The most distinctive residue at this site is a glycine. It sits within a target helix, where the absence of a side chain leaves the backbone open to both packing and hydrogen bonds. The target is an AcrR family transcriptional regulator from Pelistega, and the design is a 63-residue minibinder with three helices.

Target sequence: MLFILGEFMAEQKIDKRIIRTKSLIHNAFLTLLAEKEYKHITVQDILNTADINRTTFYKHYKSKQGLASELMNNFKKEFLVPVSVQRFNYSAREFIYGVSPMVKVYRPLIKLFLKIQTPEMNFVQELQKIAKTQYIEHVRSKTGKTEQELDFQAHMFATLAVEFLRYCLLNDVDISSKQHDEMLEMFKYTML

Starting binder: MTKEEAFKEFRKLLKKLFKKSLGYSYSNGSYDYDELADEFLEVLDDYSIEEIKENFKFYKDFG

Backbone model:
Amino acid sequence: MLFILGEFMAEQKIDKRIIRTKSLIHNAFLTLLAEKEYKHITVQDILNTADINRTTFYKHYKSKQGLASELMNNFKKEFLVPVSVQRFNYSAREFIYGVSPMVKVYRPLIKLFLKIQTPEMNFVQELQKIAKTQYIEHVRSKTGKTEQELDFQAHMFATLAVEFLRYCLLNDVDISSKQHDEMLEMFKYTML
Amino acid sequence: MTKEEAFKEFRKLLKKLFKKSLGYSYSNGSYDYDELADEFLEVLDDYSIEEIKENFKFYKDFG
Repeated sequence: MLFILGEFMAEQKIDKRIIRTKSLIHNAFLTLLAEKEYKHITVQDILNTADINRTTFYKHYKSKQGLASELMNNFKKEFLVPVSVQRFNYSAREFIYGVSPMVKVYRPLIKLFLKIQTPEMNFVQELQKIAKTQYIEHVRSKTGKTEQELDFQAHMFATLAVEFLRYCLLNDVDISSKQHDEMLEMFKYTML
Repeated sequence: MTKEEAFKEFRKLLKKLFKKSLGYSYSNGSYDYDELADEFLEVLDDYSIEEIKENFKFYKDFG
């Protein structure tokens, strides 16, 4: 009994330490990203901010890029992709109402990810890929058109959808039916 | 069901979603999932009970 309990407690202690260390590293990175450009953040900056040594960082991440990728990919997998799958189950107005509260809560985090713009890792491009994929899947199932036939439409949809989000977040504008109506009015003036 | 009862259930769902989507960024650390849930639910203060139920279903269906 005591031997088995001792091993269980040791395993839980190790798991808690790993979780705590990763949390310190992630919070340090996000703090630095709020203060300066992604390309100017160094591993040494992260070490100093998290109050950890270099060996501890490298136990978990091979590089700053690996850390940033883990943060972005988890958010994509657990929030962005699931939300995007729901997009076409609703009208645009219904979707905006459904997602708006969570976008408001996640605004600070999303604004930080928008600062990551390297050739290898670009959050805007990841959002556009997600939106384009869902548009093509939706429209192809209804029309029988090929992905190539839909490419222009999908690109334009993805560009507008992501810019709509990006503009609202960067200008502290709530995502609402008002902004949707303004886009419709813009089309009225330009396309009709 | 009252709006307060609905908010109690919604809070449980939101905290689960925050743990999944925020990973180590907000877990086990300085952040309070109850504060994030409060911020979310404040958006819903003006919603009817039916709108709250629809919003709950929207997030419950996350796969």

Every complex here is a computed model, and every binding outcome is a prediction, not a measurement.

The glycine is target G98, and binder helix 3 lies across it. Helix 2 covers target P101, M102 and V105, while helix 1 and the following loop extend past target Y106, E78 and N74 to the stretch from I19 to H26. Changes always name binder residues, and the starting design is the first lead.

The first candidate is V43F+D61N+F62M. In helix 2, V43 rests on target P101 and K104. In helix 3, D61 grazes target Q86, and F62 covers target F79, P82 and V83. My read on the prediction: probably no real difference in affinity. F43 adds target S100, N61 brushes target Q86 and Y90, and M62 keeps the ring's partners. These positions seem to allow some variety, and the lead stays.

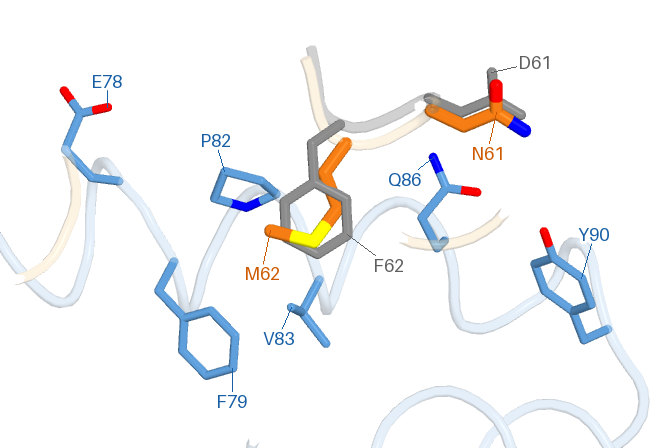
F62M and D61N near target F79, P82, V83, Q86 and Y90, with old side chains gray, new ones orange and target residues blue. The close-ups each come from a single predicted structure, whose polar contacts are dashed; only those that persist from model to model count as bonds in the text.

Next is S21Q+F58M. S21, in helix 1, lies against target E78 and hydrogen bonds to target Y106 and, through its backbone, N74. F58, in helix 3, contacts target Y90, F95, G98 and V99. Engineered into the current lead, the pair is predicted to tighten binding. Q21 keeps the serine's bonds, adds one to the target E78 backbone and lies along target F79 and Y106. M58 retains only target Y90 and G98, while binder F62 leaves target F79 and P82 for V99. Glutamine's longer polar reach is a plausible cause, though the changes are not separated. Both carry forward in the new lead.

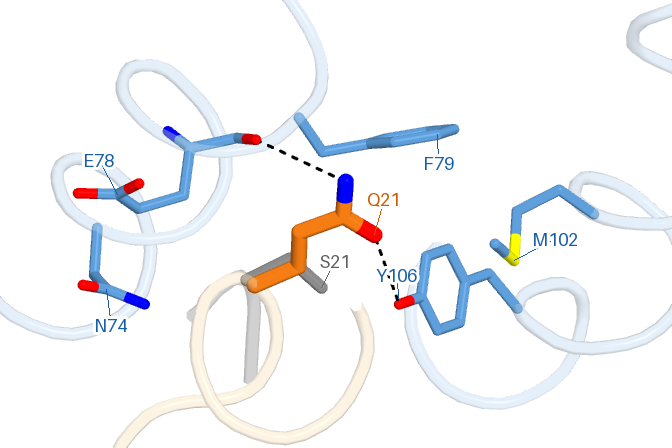
S21Q among target N74, E78, F79, M102 and Y106.

L44V+N55K+Y59F spans helices 2 and 3. L44 sits on target P101, and N55 bonds to the target G98 backbone. Y59 bonds to the backbone of target G98 and V99 and leans on G98 and M102. With these changes, predicted binding weakens sharply. The binder cannot be placed reliably, so there are no new contacts to read. Losing the amide and hydroxyl that pair with exposed backbone may matter, as may the shorter side chain at 44.

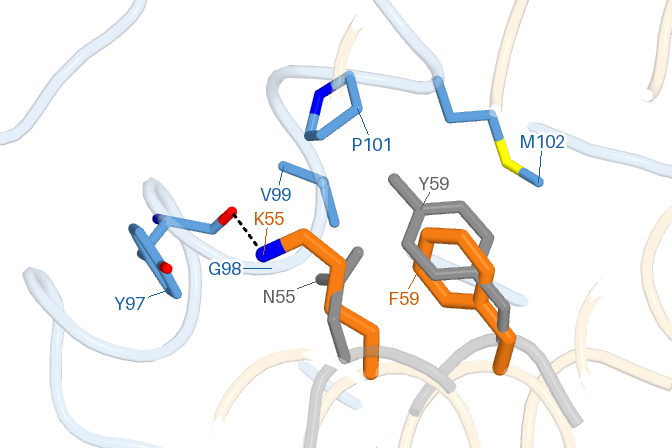
Y59F and N55K with target Y97, G98, V99, P101 and M102.

In Y24K+F40L, the outgoing loop tyrosine lies across target I19, K22 and H26, its backbone bonded to target S23. F40, in helix 2, covers target P101, M102 and V105. Set against the current lead, the variant is far inferior in computed binding. L40 keeps the same partners, but K24 finds no lasting contact. Binder K20 also loses its bond to target N74 and its salt bridge to E78, and gains elsewhere do not compensate. I suspect lysine is a poor substitute for a broad ring beside positively charged target K22.

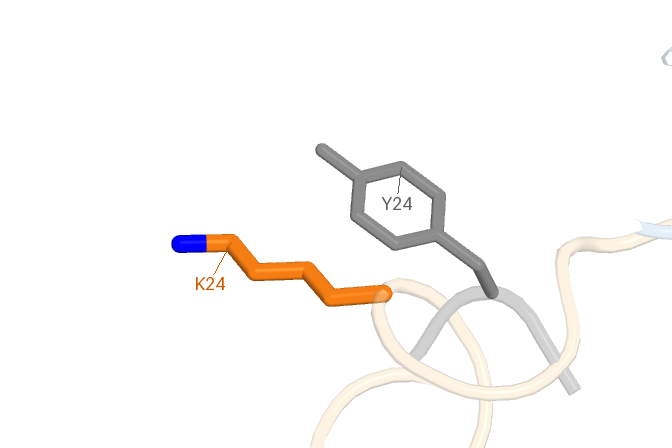
Y24K, with the earlier binder superimposed on the new pose.

L14I+L36F+F40W exchanges hydrophobic residues in helices 1 and 2. L14 just reaches target M102, L36 meets target V105, and F40 spans both along with target P101. Following these changes, modeled binding is greatly reduced. No dependable pose emerges. Larger rings might crowd the surface around target V105, or the branched isoleucine might disturb the binder's own packing.

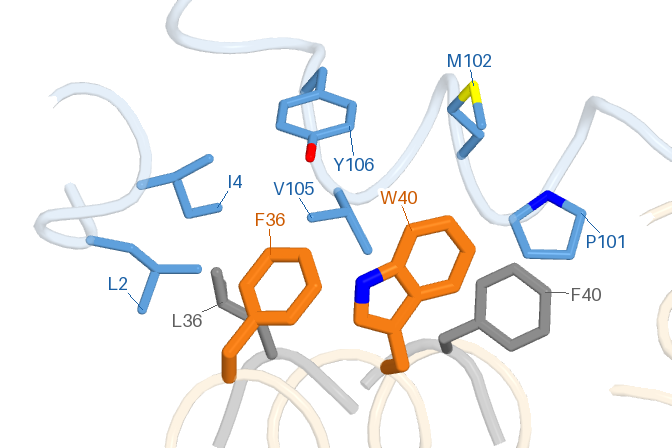
F40W and L36F with target P101, M102, V105 and Y106.

L44S+Y47E changes the leucine on target P101 and a loop tyrosine that rests on target Y97. My read on this pair: probably a large loss in predicted affinity. The model settles on no trustworthy arrangement. Proline and tyrosine rings offer nonpolar faces, which a small hydroxyl and a carboxylate would presumably cover poorly.

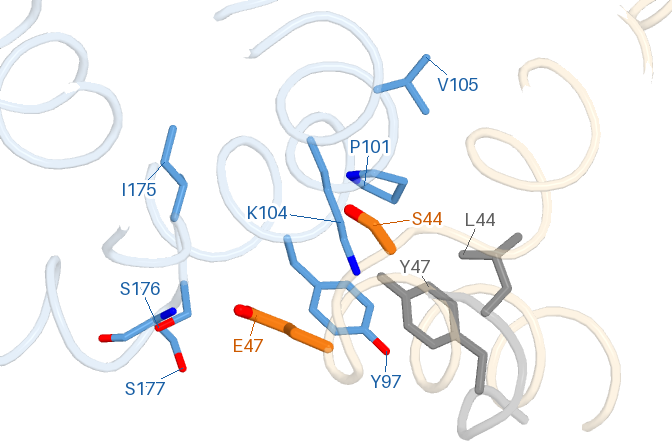
Y47E and L44S, superimposed on the earlier pose, near target Y97, P101, K104 and V105.

Q21N+E39T alters the glutamine bonded to target N74, E78 and Y106, together with a helix 2 glutamate lying on target V105. Built into the current lead, the pair is expected to loosen binding considerably. N21 still bonds to target N74 and Y106 but misses the E78 backbone and F79. T39 touches target K104 and V105, and binder K20 loses its bond to target N74. Asparagine has the same amide on a chain one carbon shorter, which suggests that reach matters here.

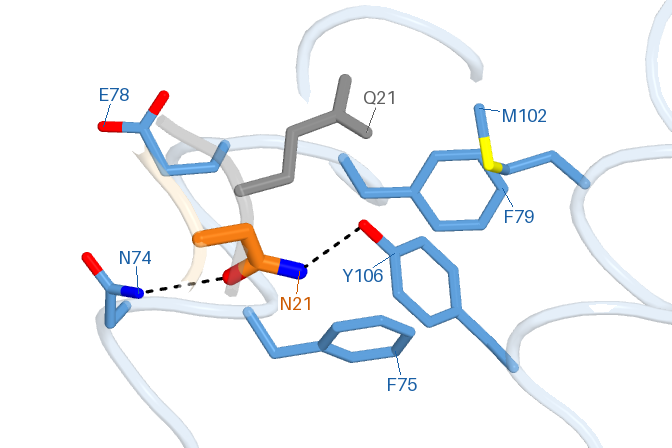
Q21N beside target N74, F75, E78, F79 and Y106.

G23R+S25K+D61L involves the first loop and helix 3. G23 skims target N74, S25 lightly touches target H26, N27, L30 and L71, and D61 now rests on target Q86. With this set, computed binding weakens greatly. R23 lies on target N74, the K25 backbone bonds to target S23, and L61 keeps target Q86. These contacts do not explain the drop. One possibility is that the loop needs glycine's backbone freedom to turn out of helix 1.

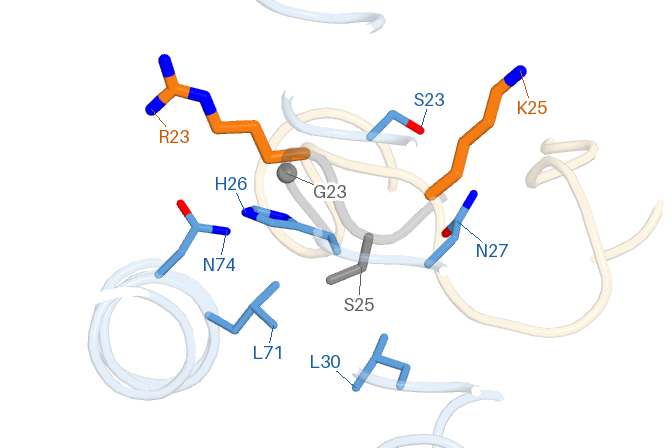
S25K and G23R with target S23, H26, N27, L30, L71 and N74.

F18M+D61Y replaces the helix 1 ring seated among target M102, V105 and Y106, and the aspartate on target Q86. Compared with the current lead, its predicted binding is much poorer. The pose is too uncertain to interpret. Flexible methionine may fill that hydrophobic patch less well than a rigid ring, but the tyrosine could also be responsible.

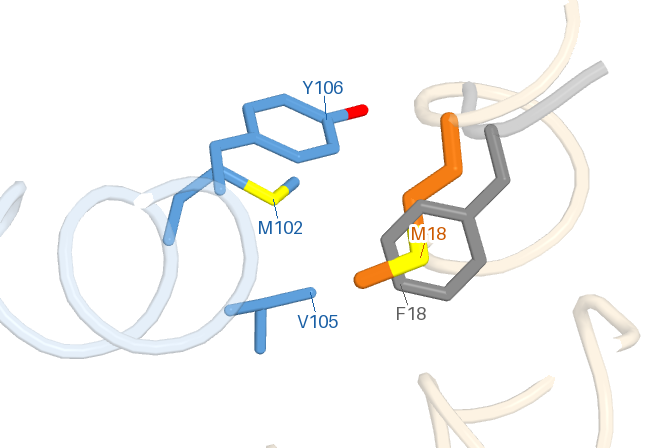
F18M, superimposed on the earlier pose, with target M102, V105 and Y106.

Q21S+N55Q+F62M acts on helices 1 and 3. Q21 links target N74, E78 and Y106, N55 bonds to the target G98 backbone, and F62 contacts target V83, Q86 and V99. Following the changes, predicted binding is strongly reduced. S21 gives up target F79 and the bond to the E78 backbone. Q55 bonds to the target Y97 backbone instead of G98, and M62 settles on target F79, P82 and V83. This fits a need for reach at 21, although the displaced bond at 55 may contribute.

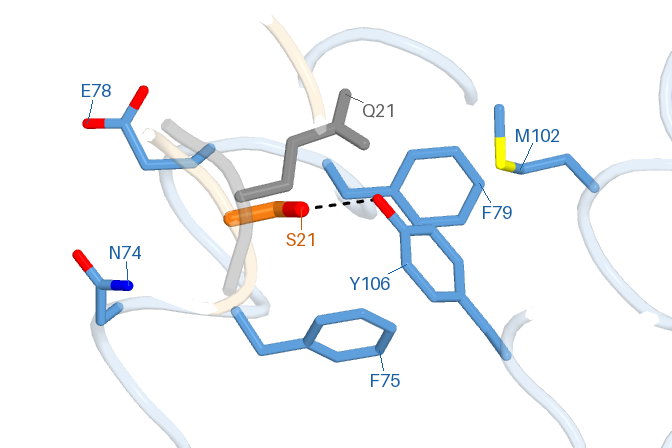
Q21S beside target N74, F75, E78, F79 and Y106.

In S25V+D32T+D61N, the loop serine has only glancing contact with target H26, N27, L30 and L71. D32, also in the loop, has no stable target partner, and D61 sits on target Q86. My read on the model: probably a gain in affinity. V25 settles against target L30, while T32 stays off the target and N61 keeps target Q86. A small hydrophobic side chain meeting a leucine is the visible explanation, but removing two negative charges could help too. All three changes carry forward in the new lead.

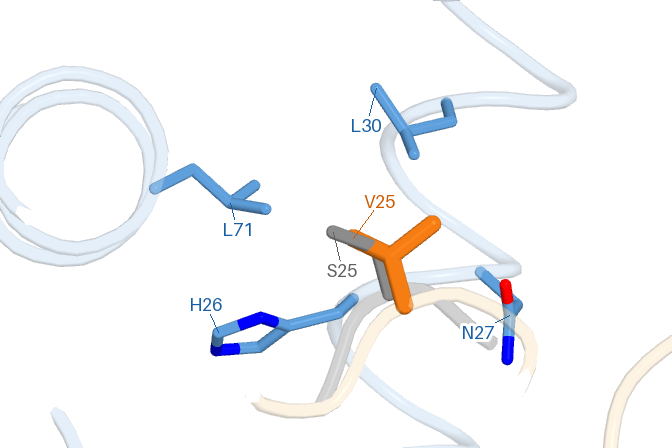
S25V with target H26, N27, L30 and L71.

E39M+N55Q+G63L changes the glutamate on target V105, the asparagine bonded to target G98, and the terminal glycine, which has no regular target contact. Introduced into the current lead, the set loosens modeled binding substantially. M39 only grazes target V105, and L63 finds no partner. Q55 again bonds to the target Y97 backbone, while binder Y59 and F62 both lose target V99. The longer amide may nudge helix 3 out of register.

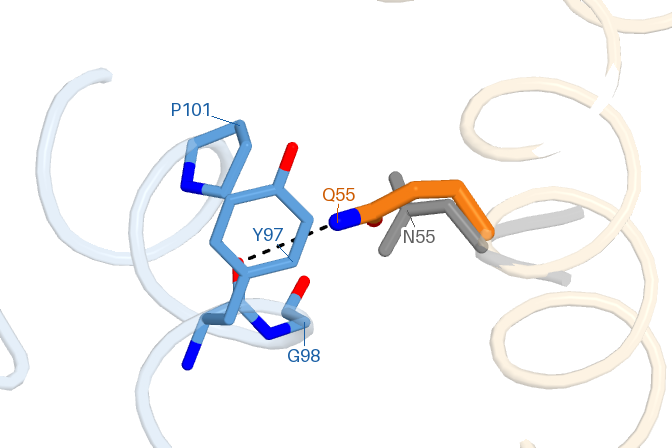
N55Q near target Y97, G98 and P101.

Then comes V43F+M58F+F62M. V43 touches target P101, M58 touches target Y90 and G98, and F62 touches target V83, Q86 and V99. With these changes, predicted binding holds about steady. F43 adds target S100 and K104, F58 regains target F95 and V99, and M62 moves to target F79, P82 and V83. Binder N61 slips off target Q86. Several hydrophobic combinations appear to serve, which hints that the earlier gain from S21Q+F58M owes more to the glutamine. The lead is unchanged.

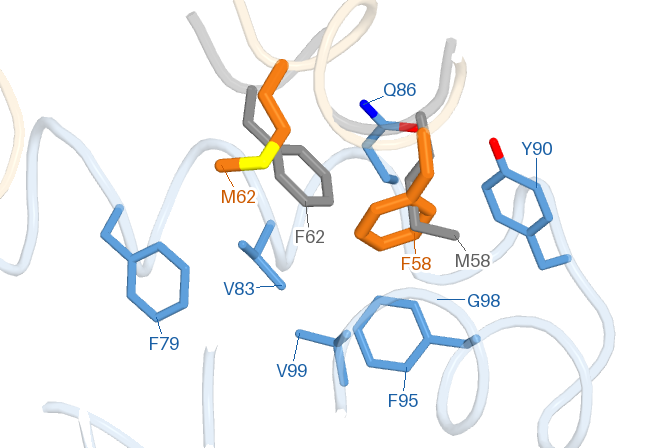
M58F and F62M with target F79, V83, Q86, Y90, F95, G98 and V99.

In L14S+E39N+Y47F, the outgoing residues respectively graze target M102, lie on target V105 and rest on target Y97. Set against the current lead, the variant is predicted to bind far less well. It yields no reliable placement. Since L14 hardly meets the target, serine there may instead weaken the binder's core, though either of the other changes could matter.

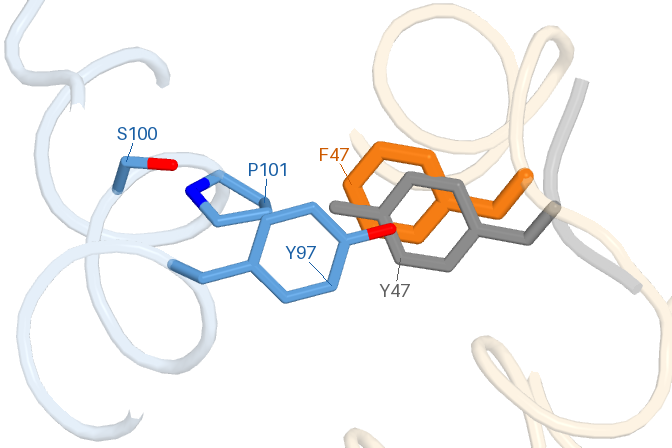
Y47F near target Y97, S100 and P101.

Q21L+V25N+Y26N covers the end of helix 1 and its loop. Q21 bonds to target N74, E78 and Y106, V25 sits on target L30, and the Y26 backbone bonds to target N27. Following these changes, computed binding falls steeply. The binder shifts, with L21 touching only target E78, N25 skimming target S23 and N27, and N26 disengaged. The chemistry looks mismatched both ways, with a hydrocarbon among hydrogen-bond partners and an amide facing a leucine.

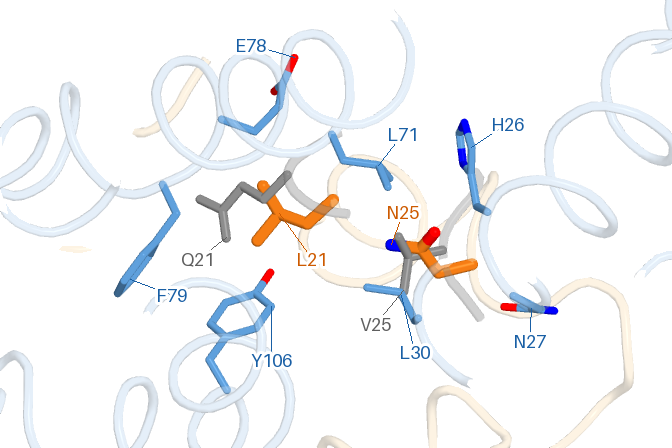
Q21L and V25N with target H26, N27, L30, E78, F79 and Y106.

Q21M+F62M replaces that same glutamine and the ring on target V83, Q86 and V99. Engineered into the current lead, the pair is predicted to loosen binding. M21 nestles against target F75, F79 and Y106 without hydrogen bonds, and M62 takes target F79, P82 and V83. The pose moves, and binder K20 loses its salt bridge to target E78. Because F62M also appears in candidates with little predicted effect, the missing amide at 21 is the likelier cause.

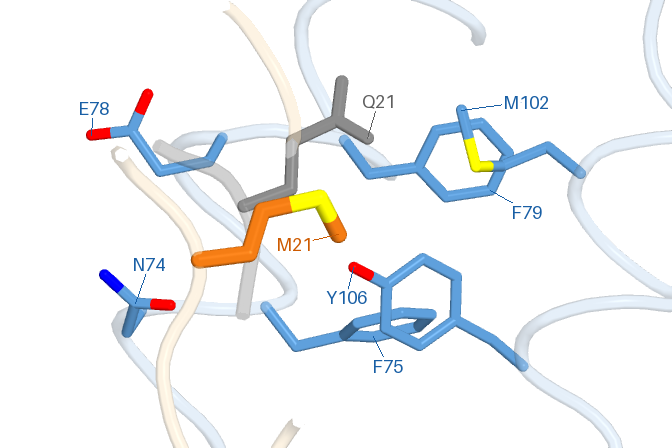
Q21M beside target N74, F75, E78, F79 and Y106.

F40Y+L44K+N61F changes the ring over target P101, M102 and V105, the leucine on target P101, and the asparagine on target Q86. With this trio, expected binding weakens severely. No credible pose is available. A hydroxyl and a charge may be costly to bury around the proline. Every candidate with a large hydrophobic or aromatic residue at 61 has also fared badly, always alongside other changes.

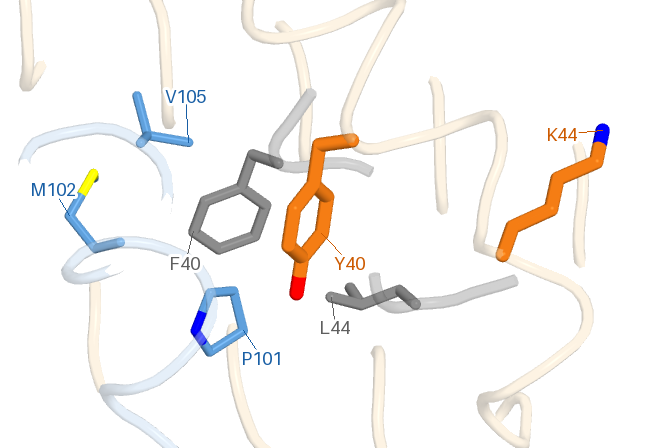
F40Y and L44K, superimposed on the earlier pose, with target P101, M102 and V105.

Y26I+S30D stays within the first loop, where the Y26 backbone bonds to target N27 and S30 has no consistent target contact. Against the current lead, its modeled binding is far inferior. I26 merely brushes target S23, and D30 remains unengaged. Binder Y24 leaves target I19 and picks up L71 and N74, while binder K20 and Q21 lose their backbone bonds to target N74. The loop appears to rearrange, disturbing the end of helix 1.

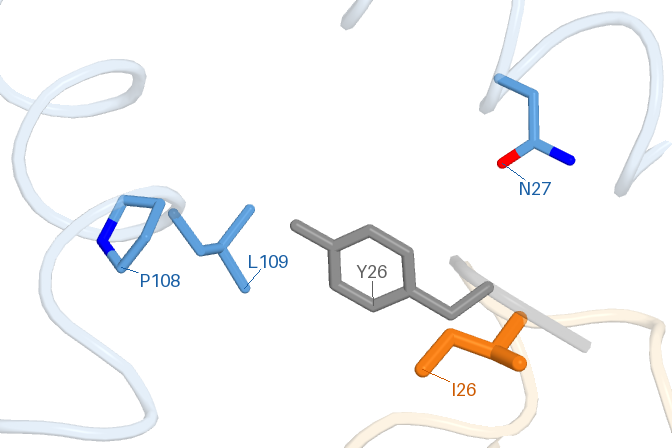
Y26I with target N27, P108 and L109.

The best design overall is the lead carrying S21Q+S25V+D32T+F58M+D61N. It is predicted to bind far better than the starting design, and its interface is modeled with confidence.

Final binder: MTKEEAFKEFRKLLKKLFKKQLGYVYSNGSYTYDELADEFLEVLDDYSIEEIKENFKMYKNFG

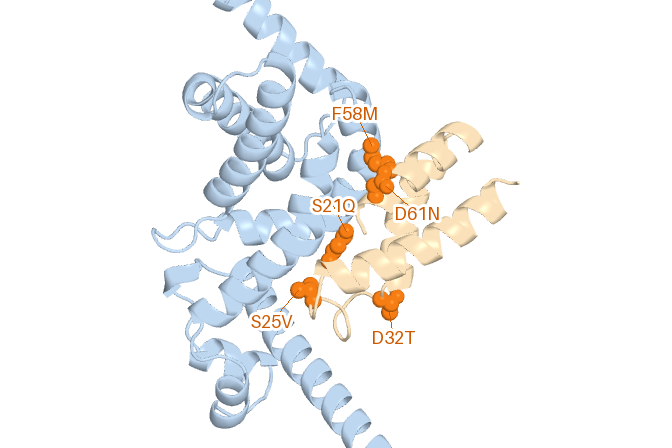
The whole final complex, with the target pale blue, the binder pale orange and side chains that differ from the start as orange spheres.

The predictions favor a hydrophobic center with precisely placed polar groups around it, though changes come in groups and each position's role is an inference. Binder F18 and F40, supported by L22, L36 and L44, cover target P101, M102, V105 and Y106, and binder Y47 rests on target Y97. Binder N55 and Y59 offer a short amide and a hydroxyl to the open backbone at target G98. Binder position 21 favors glutamine, which is long enough to reach target F79 and can bond to target E78 and Y106. In the binder loop, the preferred set is glycine at 23, tyrosines at 24 and 26, and a small hydrophobic residue at 25 facing target L30.

Binder positions 43, 58 and 62 appear to accept more than one hydrophobic side chain, while 61 does best small and polar. The models argue against polar or charged replacements at binder 40 and 44, extra bulk at 36 and 40, a shorter or nonpolar residue at 21, a longer one at 55, and positive charges at 23 to 25.